Fitting an antibody Fv to a bacterial DUF1768 protein

How does an antibody grip a surface where charged side chains sit right beside greasy ones? That was the problem posed by this bacterial DUF1768 domain-containing protein. Its site spanned helices and loops that mixed glutamates and lysines with leucines, prolines and methionines, and burying a charge without a partner is costly.

The target sequence: MGTIYFYKVNEDYGCFSNFSPHPFVLDGKRWPTSEHYFQAQKFFPTTPEYAEQIRLTLSPMKAANMGRSRKHPIRSDWEEQKDIVMKKAVLAKFQTHKDIRDTLISTGESILVEKTTSDFYWGCGRDGTGLNKLGLILMEIRANLK

The starting Fv: VH: QVQLQHSGGGLEQPGGSLRISCAASGFTFRIYLMSWVRQAPGKGLQWVSTILTLDGEIHYADSVRGRFTVSRDTSKNMVYLQMNSLRVEDTALYYCVKDGYGFDFWGQGTLVTVSS VL: DIQMTQSPATLSVSPGETVTLSCRASQSISLNLAWYRHKAGQAPMILVSGARFRASGAPARFSGSGYGTEFTLTITSLQSEDFAVYYCLQDNLDTTTFGQGTKVEVK

Folding the sequences together gives this model.
Amino acid sequence: MGTIYFYKVNEDYGCFSNFSPHPFVLDGKRWPTSEHYFQAQKFFPTTPEYAEQIRLTLSPMKAANMGRSRKHPIRSDWEEQKDIVMKKAVLAKFQTHKDIRDTLISTGESILVEKTTSDFYWGCGRDGTGLNKLGLILMEIRANLK
Amino acid sequence: QVQLQHSGGGLEQPGGSLRISCAASGFTFRIYLMSWVRQAPGKGLQWVSTILTLDGEIHYADSVRGRFTVSRDTSKNMVYLQMNSLRVEDTALYYCVKDGYGFDFWGQGTLVTVSS
Amino acid sequence: DIQMTQSPATLSVSPGETVTLSCRASQSISLNLAWYRHKAGQAPMILVSGARFRASGAPARFSGSGYGTEFTLTITSLQSEDFAVYYCLQDNLDTTTFGQGTKVEVK
């Protein structure tokens, strides 16, 4: 049992990143990446037109930058919902694409860690003390797919 | 069907000002981003600006920041480019572009010529 | 700003050939790259987004690859409409940068 760090999208486990280009259909709409879905859900139902603008962007980097806007109110329950939203998006992504689903299953019982610098919630952060919530979600989904 | 109709353009002197506009139809204007892209004679494409039509937030290329201003009128589905302190290097064909999942629809362009 | 550098500047090839065009970013842009074909007298056409997603309506002969700072567009079996100028583009909302273009011309 070892630890697998993921970070760069084109590396062996880069498909675990929310920036990986594995589109899926969720809520009746196409999402280019799980990052697009995550950022857009900050603004639904309060500002649904802004959520739609995020979905329609080209890249997950642009979606992430738009999701940091505070010109539009984010949903009042975001802190309670963000893990559920992330899990829903990541599950849909891995259910849609067999090749990355097989990659996730192939990691066996390894601990999965998102190698981040500034994100201490979703990844490990610069000093490795982060909560690694994305890694935890991936391991939960892996267990249910077996 | 998407249409982007240009108006304005023409000849101006260095240091002068000019306003060009773009009328959009065939899509929900307020949920897409709009961009201006230009092409100088014999040169490649150069991004000028992007406006988030919903809230009016604007991003500019460094070469035009402080001299150009973008605005929109959501009631008329219009995007405007106000060009001040014009320079010879601003001479170009200016495209209005729908910025959705990539730059997927482009207007025919409006020629702006800056020369003395 | 993020500088995008394309190579070669010009490529002379025959119809039916397979070609590879290169694009380099001055700093990492992850997969945030699109490829456009621009034929004289026409609006540019998006071919690839997200470095490797072929755009809706783009012919199957176009494929993209790359990550970070180095990207390629591959065109298999060049057709007559493929003799044009090709641009890479990065767009992160704060800045948007085209490469200077690669002209693909008939030999």
């Amino acid at each position: 049992m070892g630890t697998i760090y993921f970070y760069k999208v084109n590396e062996d486990y880069g498909c675990f990143s929310n920036f990986s280009p594995h589109p899926f259909v969720l809520d009746g709409k196409r999402w280019p990446t799980s990052e697009h879905y995550f950022q857009a859900q900050k603004f639904f139902p309060t500002t649904p037109e802004y959520a739609e603008q995020i979905r329609l962007t080209l890249s997950p980097m642009k979606a992430a930058n738009m999701g940091r806007s505070r010109k539009h109110p984010i949903r009042s329950d975001w802190e309670e919902q963000k893990d559920i939203v992330m899990k829903k998006a990541v599950l849909a992504k891995f259910q849609t694409h067999k090749d990355i689903r097989d990659t996730l299953i192939s990691t066996g019982e390894s601990i999965l860690v998102e190698k981040t610098t500034s994100d201490f919630y979703w990844g490990c952060g610069r000093d490795g003390t982060g909560l690694n919530k994305l890694g935890l979600i991936l391991m939960e989904i892996r267990a249910n797919l077996k | 069907q998407v249409q982007l109709q240009h108006s304005g353009g023409g000849l101006e002197q260095p240091g002068g000002s000019l306003r060009i506009s773009c009328a959009a139809s065939g899509f929900t204007f307020r949920i897409y981003l709009m961009s201006w892209v230009r092409q100088a004679p014999g040169k490649g494409l150069q991004w000028v600006s992007t406006i988030l039509t919903l809230d009016g937030e604007i991003h500019y290329a460094d070469s035009v920041r402080g001299r150009f201003t973008v605005s929109r009128d959501t009631s008329k589905n219009m995007v405007y480019l106000q060009m001040n302190s014009l320079r010879v290097e601003d001479t170009a064909l200016y495209y209005c572009v729908k910025d959705g999942y990539g730059f997927d629809f482009w207007g025919q362009g409006t020629l702006v010529t800056v020369s003395s | 700003d993020i500088q995008m550098t394309q190579s070669p500047a010009t490529l002379s090839v025959s119809p039916g050939e397979t070609v590879t065009l290169s694009c380099r970013a001055s700093q990492s842009i992850s997969l945030n790259l699109a490829w456009y074909r621009h034929k004289a007298g026409q609006a540019p056409m998006i071919l690839v987004s997200g470095a490797r997603f072929r755009a809706s309506g783009a012919p199957a002969r176009f494929s993209g690859s790359g990550y970070g700072t180095e990207f390629t567009l591959t065109i298999t079996s060049l057709q007559s409409e493929d003799f044009a100028v090709y641009y890479c583009l990065q767009d992160n909302l704060d800045t948007t940068t085209f490469g200077q273009g690669t002209k693909v011309e008939v030999k």

Every structure and outcome here was computed, and none was measured. Antibody residues carry HC or LC for the heavy or light chain, unprefixed residues belong to the target, and numbering is sequential along each chain. Each mutant was built on the running best, initially the starting Fv, and compared with it.

1. The first mutant combined HC Tyr32→Asn, HC Tyr101→Trp and LC Asn92→Leu. HC Tyr32 had rested on Leu56, and the LC Asn92 backbone had hydrogen-bonded to Asn65. HC Tyr101, in CDR-H3, had lain against Pro32 and Leu58, bonding backbone to backbone with Leu56. The mutant scored far below the start. No reliable pose emerged, so the contacts could not explain why.

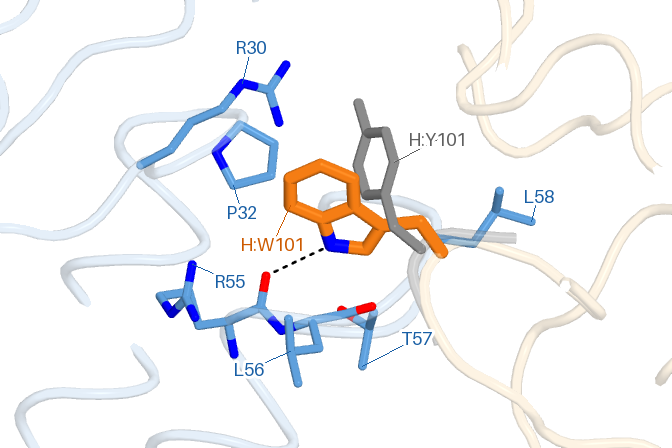
HC Tyr101→Trp, with the old side chain gray, the new one orange, and target residues including Pro32, Leu56 and Leu58 blue. Dashes in these pictures mark polar contacts in a single prediction; the text follows the consensus of the predictions, so the two can differ.

2. Next came HC Arg30→Lys and HC Tyr101→Phe. The CDR-H1 arginine had formed a salt bridge with Glu49 and a backbone hydrogen bond to Gln53, while the tyrosine had touched Pro32, Leu56 and Leu58. A predicted gain made this the running best. Lysine preserved the polar links, and phenylalanine settled against Pro32, Arg55 and Leu56, keeping the backbone bond. Shedding the hydroxyl may have seated the ring better, though neither mutation was tested alone.

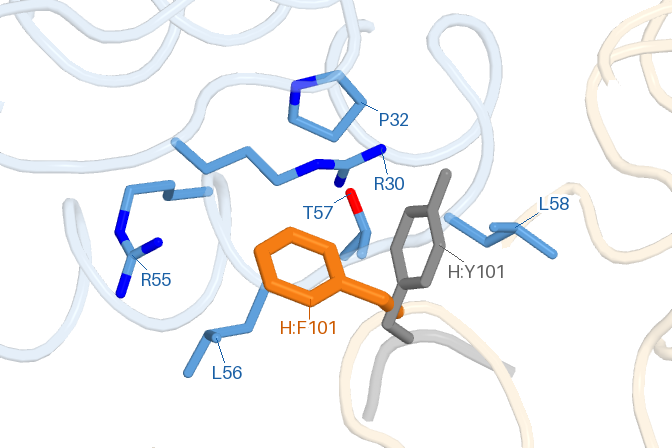
HC Tyr101→Phe beside target Pro32, Arg55, Leu56 and Leu58.

3. HC Phe101→Leu replaced the ring lying on Pro32, Arg55 and Leu56. This was expected to reduce affinity, and phenylalanine stayed. Leucine held on to Leu56 but missed Pro32 and Arg55, and a new backbone bond from HC Gly100 to Leu58 did not compensate. Hydrophobicity without the ring's reach was apparently insufficient.

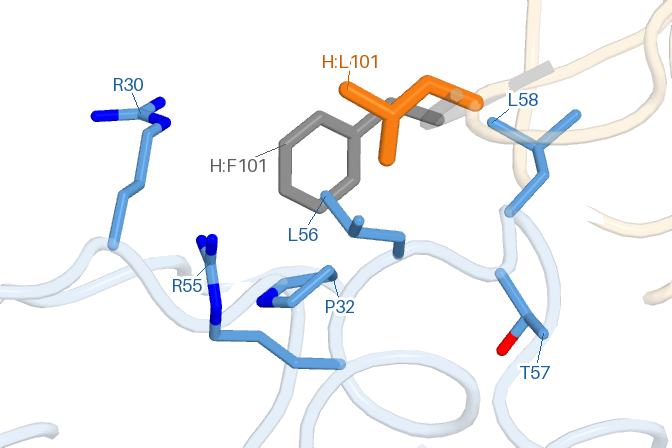
HC Phe101→Leu beside target Pro32, Arg55 and Leu56.

4. LC Asp91→Lys changed a CDR-L3 residue that had paired with Lys62 and bonded through its backbone to Ser59. The predicted loss was large, and the aspartate remained. The complex could not be modelled with confidence, but a positive charge facing Lys62 would plausibly turn attraction into repulsion.

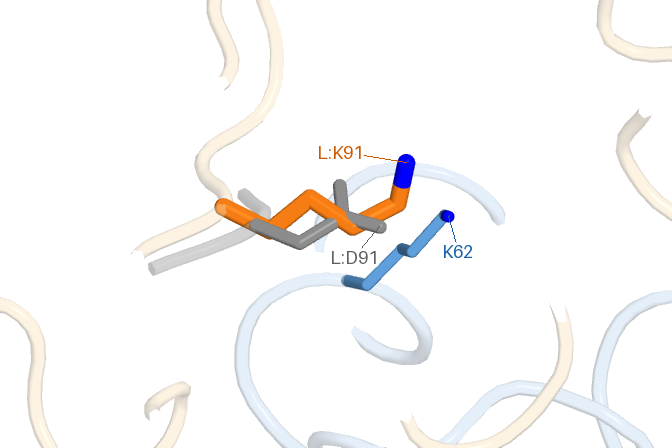
LC Asp91→Lys near target Lys62, with the mutant laid onto the earlier design's pose.

5. HC Glu57→His, LC Asp91→Glu and LC Leu93→Trp came together. The acids had paired with Lys71 and Lys62, respectively, and the leucine had covered Lys62, Asn65 and Met66. This mutant scored far below the running best. Histidine found no lasting partner, the new glutamate still reached Lys62, and tryptophan lay on Met61 and Asn65. HC Asp99 lost its bridge to Lys62, and LC Asn92 its bond to Asn65. Enlarging nearby CDR-L3 residues together may have crowded the loop.

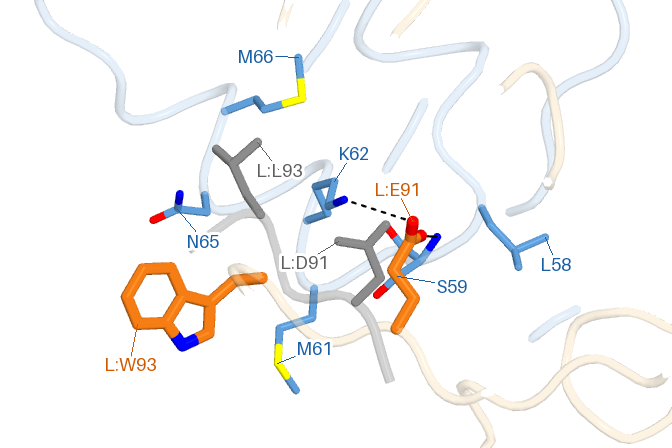
LC Asp91→Glu and LC Leu93→Trp among target Ser59, Met61, Lys62, Asn65 and Met66.

6. The next mutations were HC Ile31→Val, HC Asp55→Ser and HC Glu57→Gln. Isoleucine had touched Glu49, Glu52 and Leu56, aspartate had hydrogen-bonded to His72, and glutamate had paired with Lys71. The result was a predicted loss, and none was kept. Valine retained the same neighbours, but serine only grazed His72 and glutamine met Lys71 without a salt bridge. Neutralizing this edge of CDR-H2 may have been the cost, though the smaller valine could have contributed.

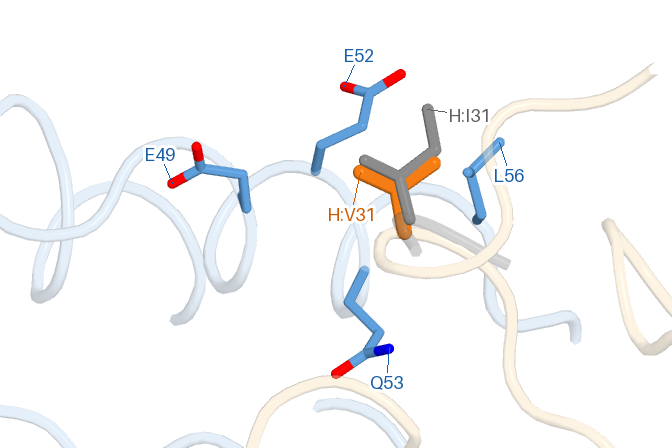
HC Ile31→Val against target Glu49, Glu52, Gln53 and Leu56.

7. HC Phe101→Thr put a small polar residue where the ring had met Pro32, Arg55 and Leu56. It was expected to reduce affinity sharply and was discarded. There was no trustworthy pose to inspect, but threonine was probably too short to cover that patch.

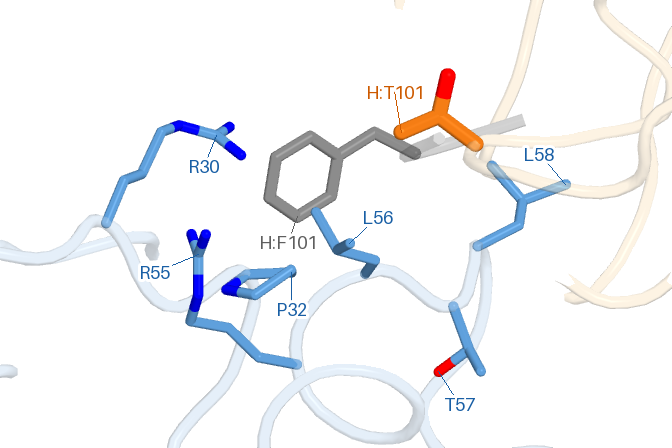
HC Phe101→Thr near target Pro32, Arg55 and Leu56.

8. LC Leu93→Trp was then made alone, where leucine had contacted Lys62, Asn65 and Met66. It scored above the running best and replaced it. Tryptophan kept those partners, its broad ring presumably covering the lysine and methionine chains more fully. HC Leu54 shifted from His72 to Gln53, while HC Glu57 and HC Asp99 lost their salt bridges, which thus seemed dispensable. The loss in mutant 5 evidently involved the accompanying mutations.

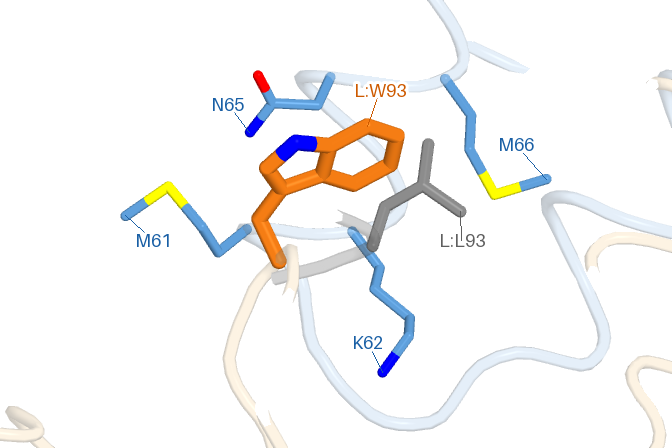
LC Leu93→Trp against target Met61, Lys62, Asn65 and Met66.

9. On this new background, HC Phe101→Leu again replaced the ring touching Pro32, Arg55 and Leu56. This time the predicted loss was large. Leucine once more reached only Leu56, and HC Leu54 slipped from Gln53 back to His72. The repeat strengthened the inference that the ring's wider coverage mattered.

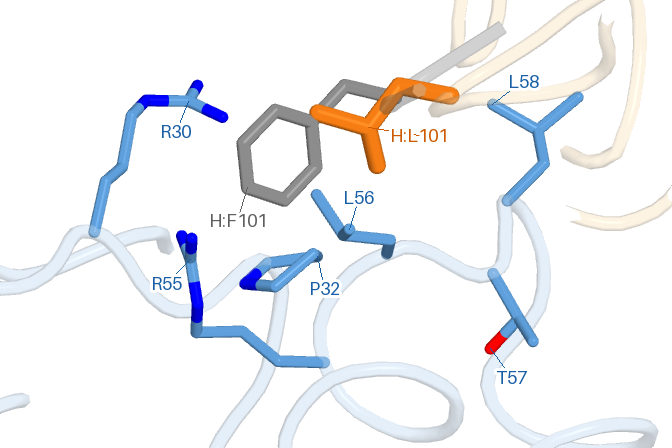
HC Phe101→Leu with target Pro32, Arg55, Leu56 and Leu58.

10. HC Tyr32→Phe was paired with HC Phe101→Asn. Both old rings had leaned on Leu56, the latter also on Pro32 and Arg55. The pair scored far below the running best. HC Phe32 maintained its contact, whereas asparagine held Leu56 and the backbone bond but gave up Pro32 and Arg55. The resemblance to the leucine mutants made HC position 101 the likelier cause.

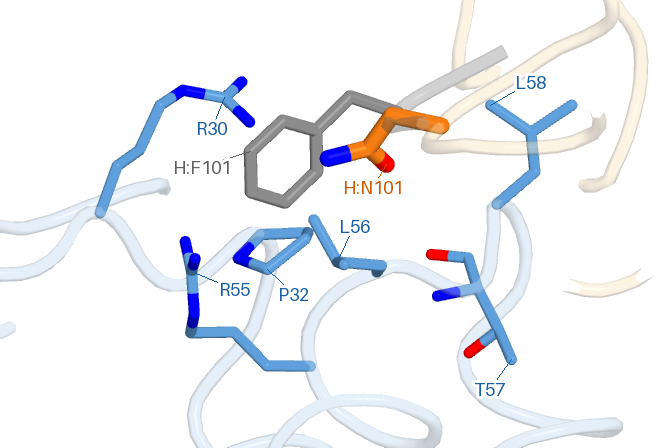
HC Phe101→Asn beside target Pro32, Arg55 and Leu56.

11. HC Ile31→Met exchanged a branched CDR-H1 side chain, set against Glu49, Glu52 and Leu56, for a longer, unbranched one. A large predicted loss followed, so isoleucine stayed. Methionine touched the glutamates but no longer Leu56, and HC Leu54 left Gln53. A compact, stiffer side chain probably fitted this helix face better.

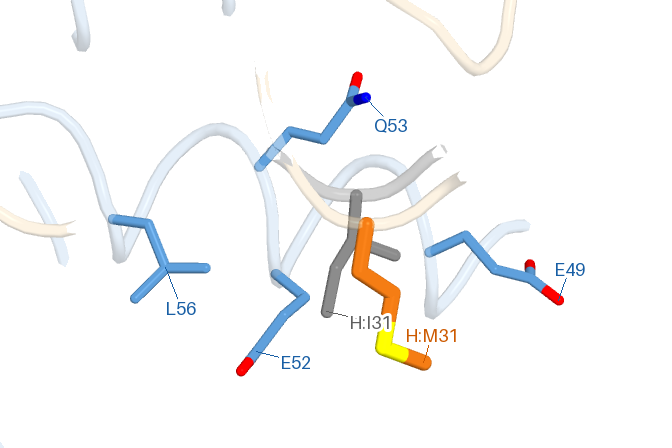
HC Ile31→Met against target Glu49, Glu52 and Leu56.

12. HC Ile31→Arg arrived with HC Thr53→Asn and HC Asp55→Glu. Isoleucine had spanned Glu49, Glu52 and Leu56, threonine had hydrogen-bonded to Gln53, and aspartate had engaged Lys71 and His72. Together they were expected to reduce affinity greatly. Arginine touched only Glu52, asparagine merely brushed Glu49 and Gln53, and glutamate had no stable contact. HC Leu54 also left Glu49 and Tyr50. The larger side chains seemed to disturb a close fit, even where charge was conserved.

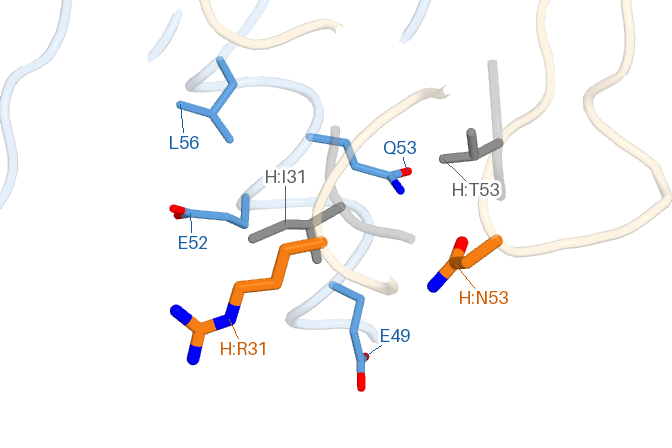
HC Ile31→Arg and HC Thr53→Asn along target Glu49, Glu52, Gln53 and Leu56.

13. This mutant carried HC Leu54→Val, LC Ser30→Thr and LC Ser56→Thr. The leucine had nestled against Glu49, Tyr50 and Gln53, LC Ser30 had skimmed Val9, and LC Ser56 had lacked a steady partner. It scored far below the running best. Valine kept leucine's neighbours and added His72, neither threonine engaged the target, and HC Phe101 lost Arg55. These modest shifts did not readily explain so large a drop.

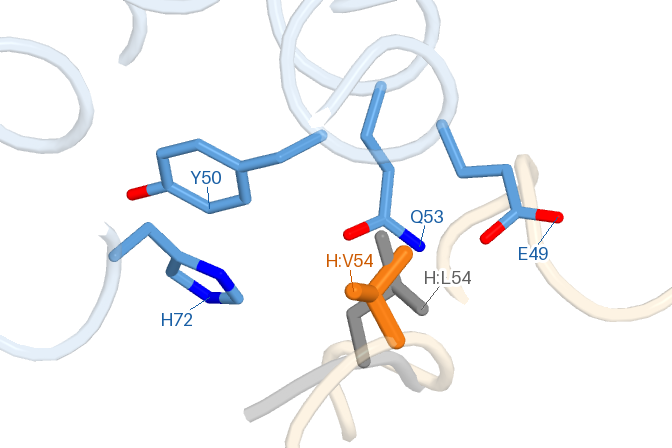
HC Leu54→Val among target Glu49, Tyr50, Gln53 and His72.

14. HC Tyr32→Phe, HC Asp55→Tyr and HC Phe101→Tyr followed. The old tyrosine had touched Leu56, the aspartate Lys71 and His72, and the phenylalanine Pro32, Arg55 and Leu56. The outcome was a large predicted loss. HC Phe32 stayed on Leu56, HC Tyr55 met Tyr50 and His72 without a hydrogen bond, and HC Tyr101 retained only Leu56. HC Lys30 also lost its bridge to Glu49, suggesting that added bulk had displaced the heavy-chain loops.

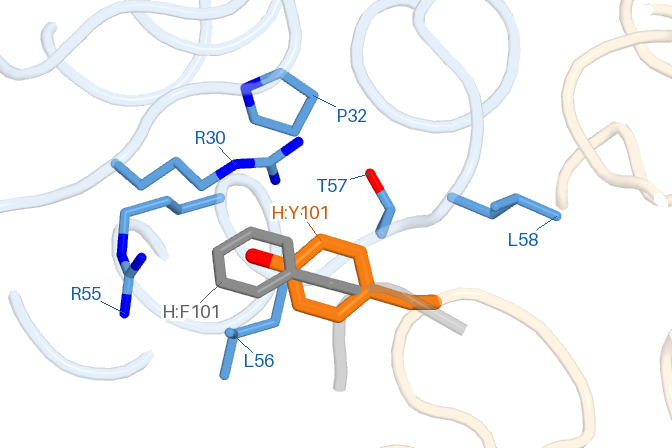
HC Phe101→Tyr near target Pro32, Arg55 and Leu56.

15. HC Thr53→Ile and HC Asp55→Pro changed the CDR-H2 residues that had hydrogen-bonded to Gln53 and His72, respectively. This mutant was expected to reduce affinity steeply and was set aside. Isoleucine scarcely reached Gln53, proline simply rested on His72, and HC Lys30 and HC Ile31 parted from Glu49. Missing hydrogen bonds, or a loop reshaped by proline, could have been responsible.

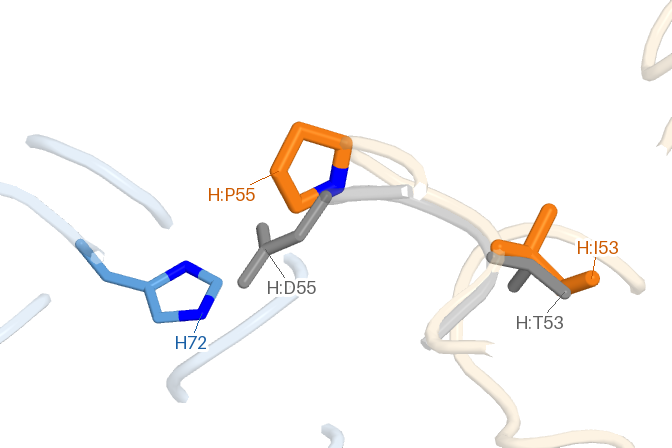
HC Asp55→Pro and HC Thr53→Ile with target His72, the old binder laid onto the new pose.

16. HC Tyr32→Phe was combined with LC Phe53→Val and LC Asn92→Gln. The tyrosine had rested on Leu56, the CDR-L2 phenylalanine had covered Pro21, His22 and Pro23, and the asparagine had just grazed Lys62. The mutant scored above the running best and took its place. HC Phe32 kept Leu56, valine kept the prolines, and glutamine lightly brushed Ser59, Met61 and Lys62, while LC Asp91 lost its backbone bond to Ser59. The contacts offered no clear explanation, and no single mutation could be credited.

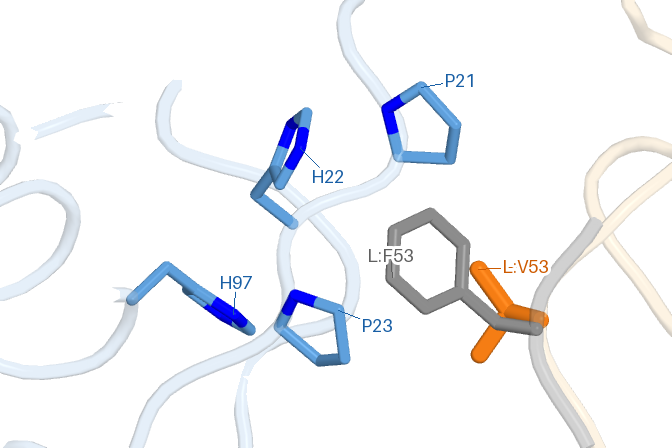
LC Phe53→Val beside target Pro21, His22, Pro23 and His97.

Mutant 16 was the overall best, scoring far above the start with a confidently modelled interface. It carried HC Arg30→Lys, HC Tyr32→Phe, HC Tyr101→Phe, LC Phe53→Val, LC Asn92→Gln and LC Leu93→Trp.

Its sequence: VH: QVQLQHSGGGLEQPGGSLRISCAASGFTFKIFLMSWVRQAPGKGLQWVSTILTLDGEIHYADSVRGRFTVSRDTSKNMVYLQMNSLRVEDTALYYCVKDGFGFDFWGQGTLVTVSS VL: DIQMTQSPATLSVSPGETVTLSCRASQSISLNLAWYRHKAGQAPMILVSGARVRASGAPARFSGSGYGTEFTLTITSLQSEDFAVYYCLQDQWDTTTFGQGTKVEVK

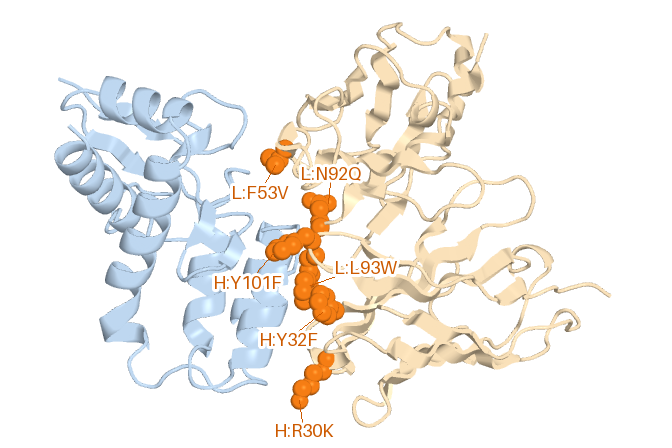
The whole final complex, with the target pale blue, the binder pale orange, and side chains that differ from the start as orange spheres.

So what did this target want? Where single mutations gave evidence, the predictions favored phenylalanine at HC 101 across Pro32, Arg55 and Leu56, and a branched isoleucine at HC 31 reaching Leu56. In CDR-L3 they favored aspartate at LC 91 facing Lys62, and a broad tryptophan at LC 93 over Lys62, Asn65 and Met66.

With less certainty, because the mutations came in groups, they favored a positive charge at HC 30 opposite Glu49, an aromatic ring at HC 32, and leucine at HC 54. Short hydrogen-bonding residues flanked that leucine, threonine at HC 53 for Gln53 and aspartate at HC 55 for His72. A small hydrophobe sufficed at LC 53.

The predictions argued against smaller, nonaromatic residues at HC 101, long flexible ones at HC 31, a positive charge at LC 91, and bulkier or nonpolar replacements at HC 53 and HC 55. They favored close coverage of the target's nonpolar patches, with Glu49 and Lys62 each still paired to an opposite charge.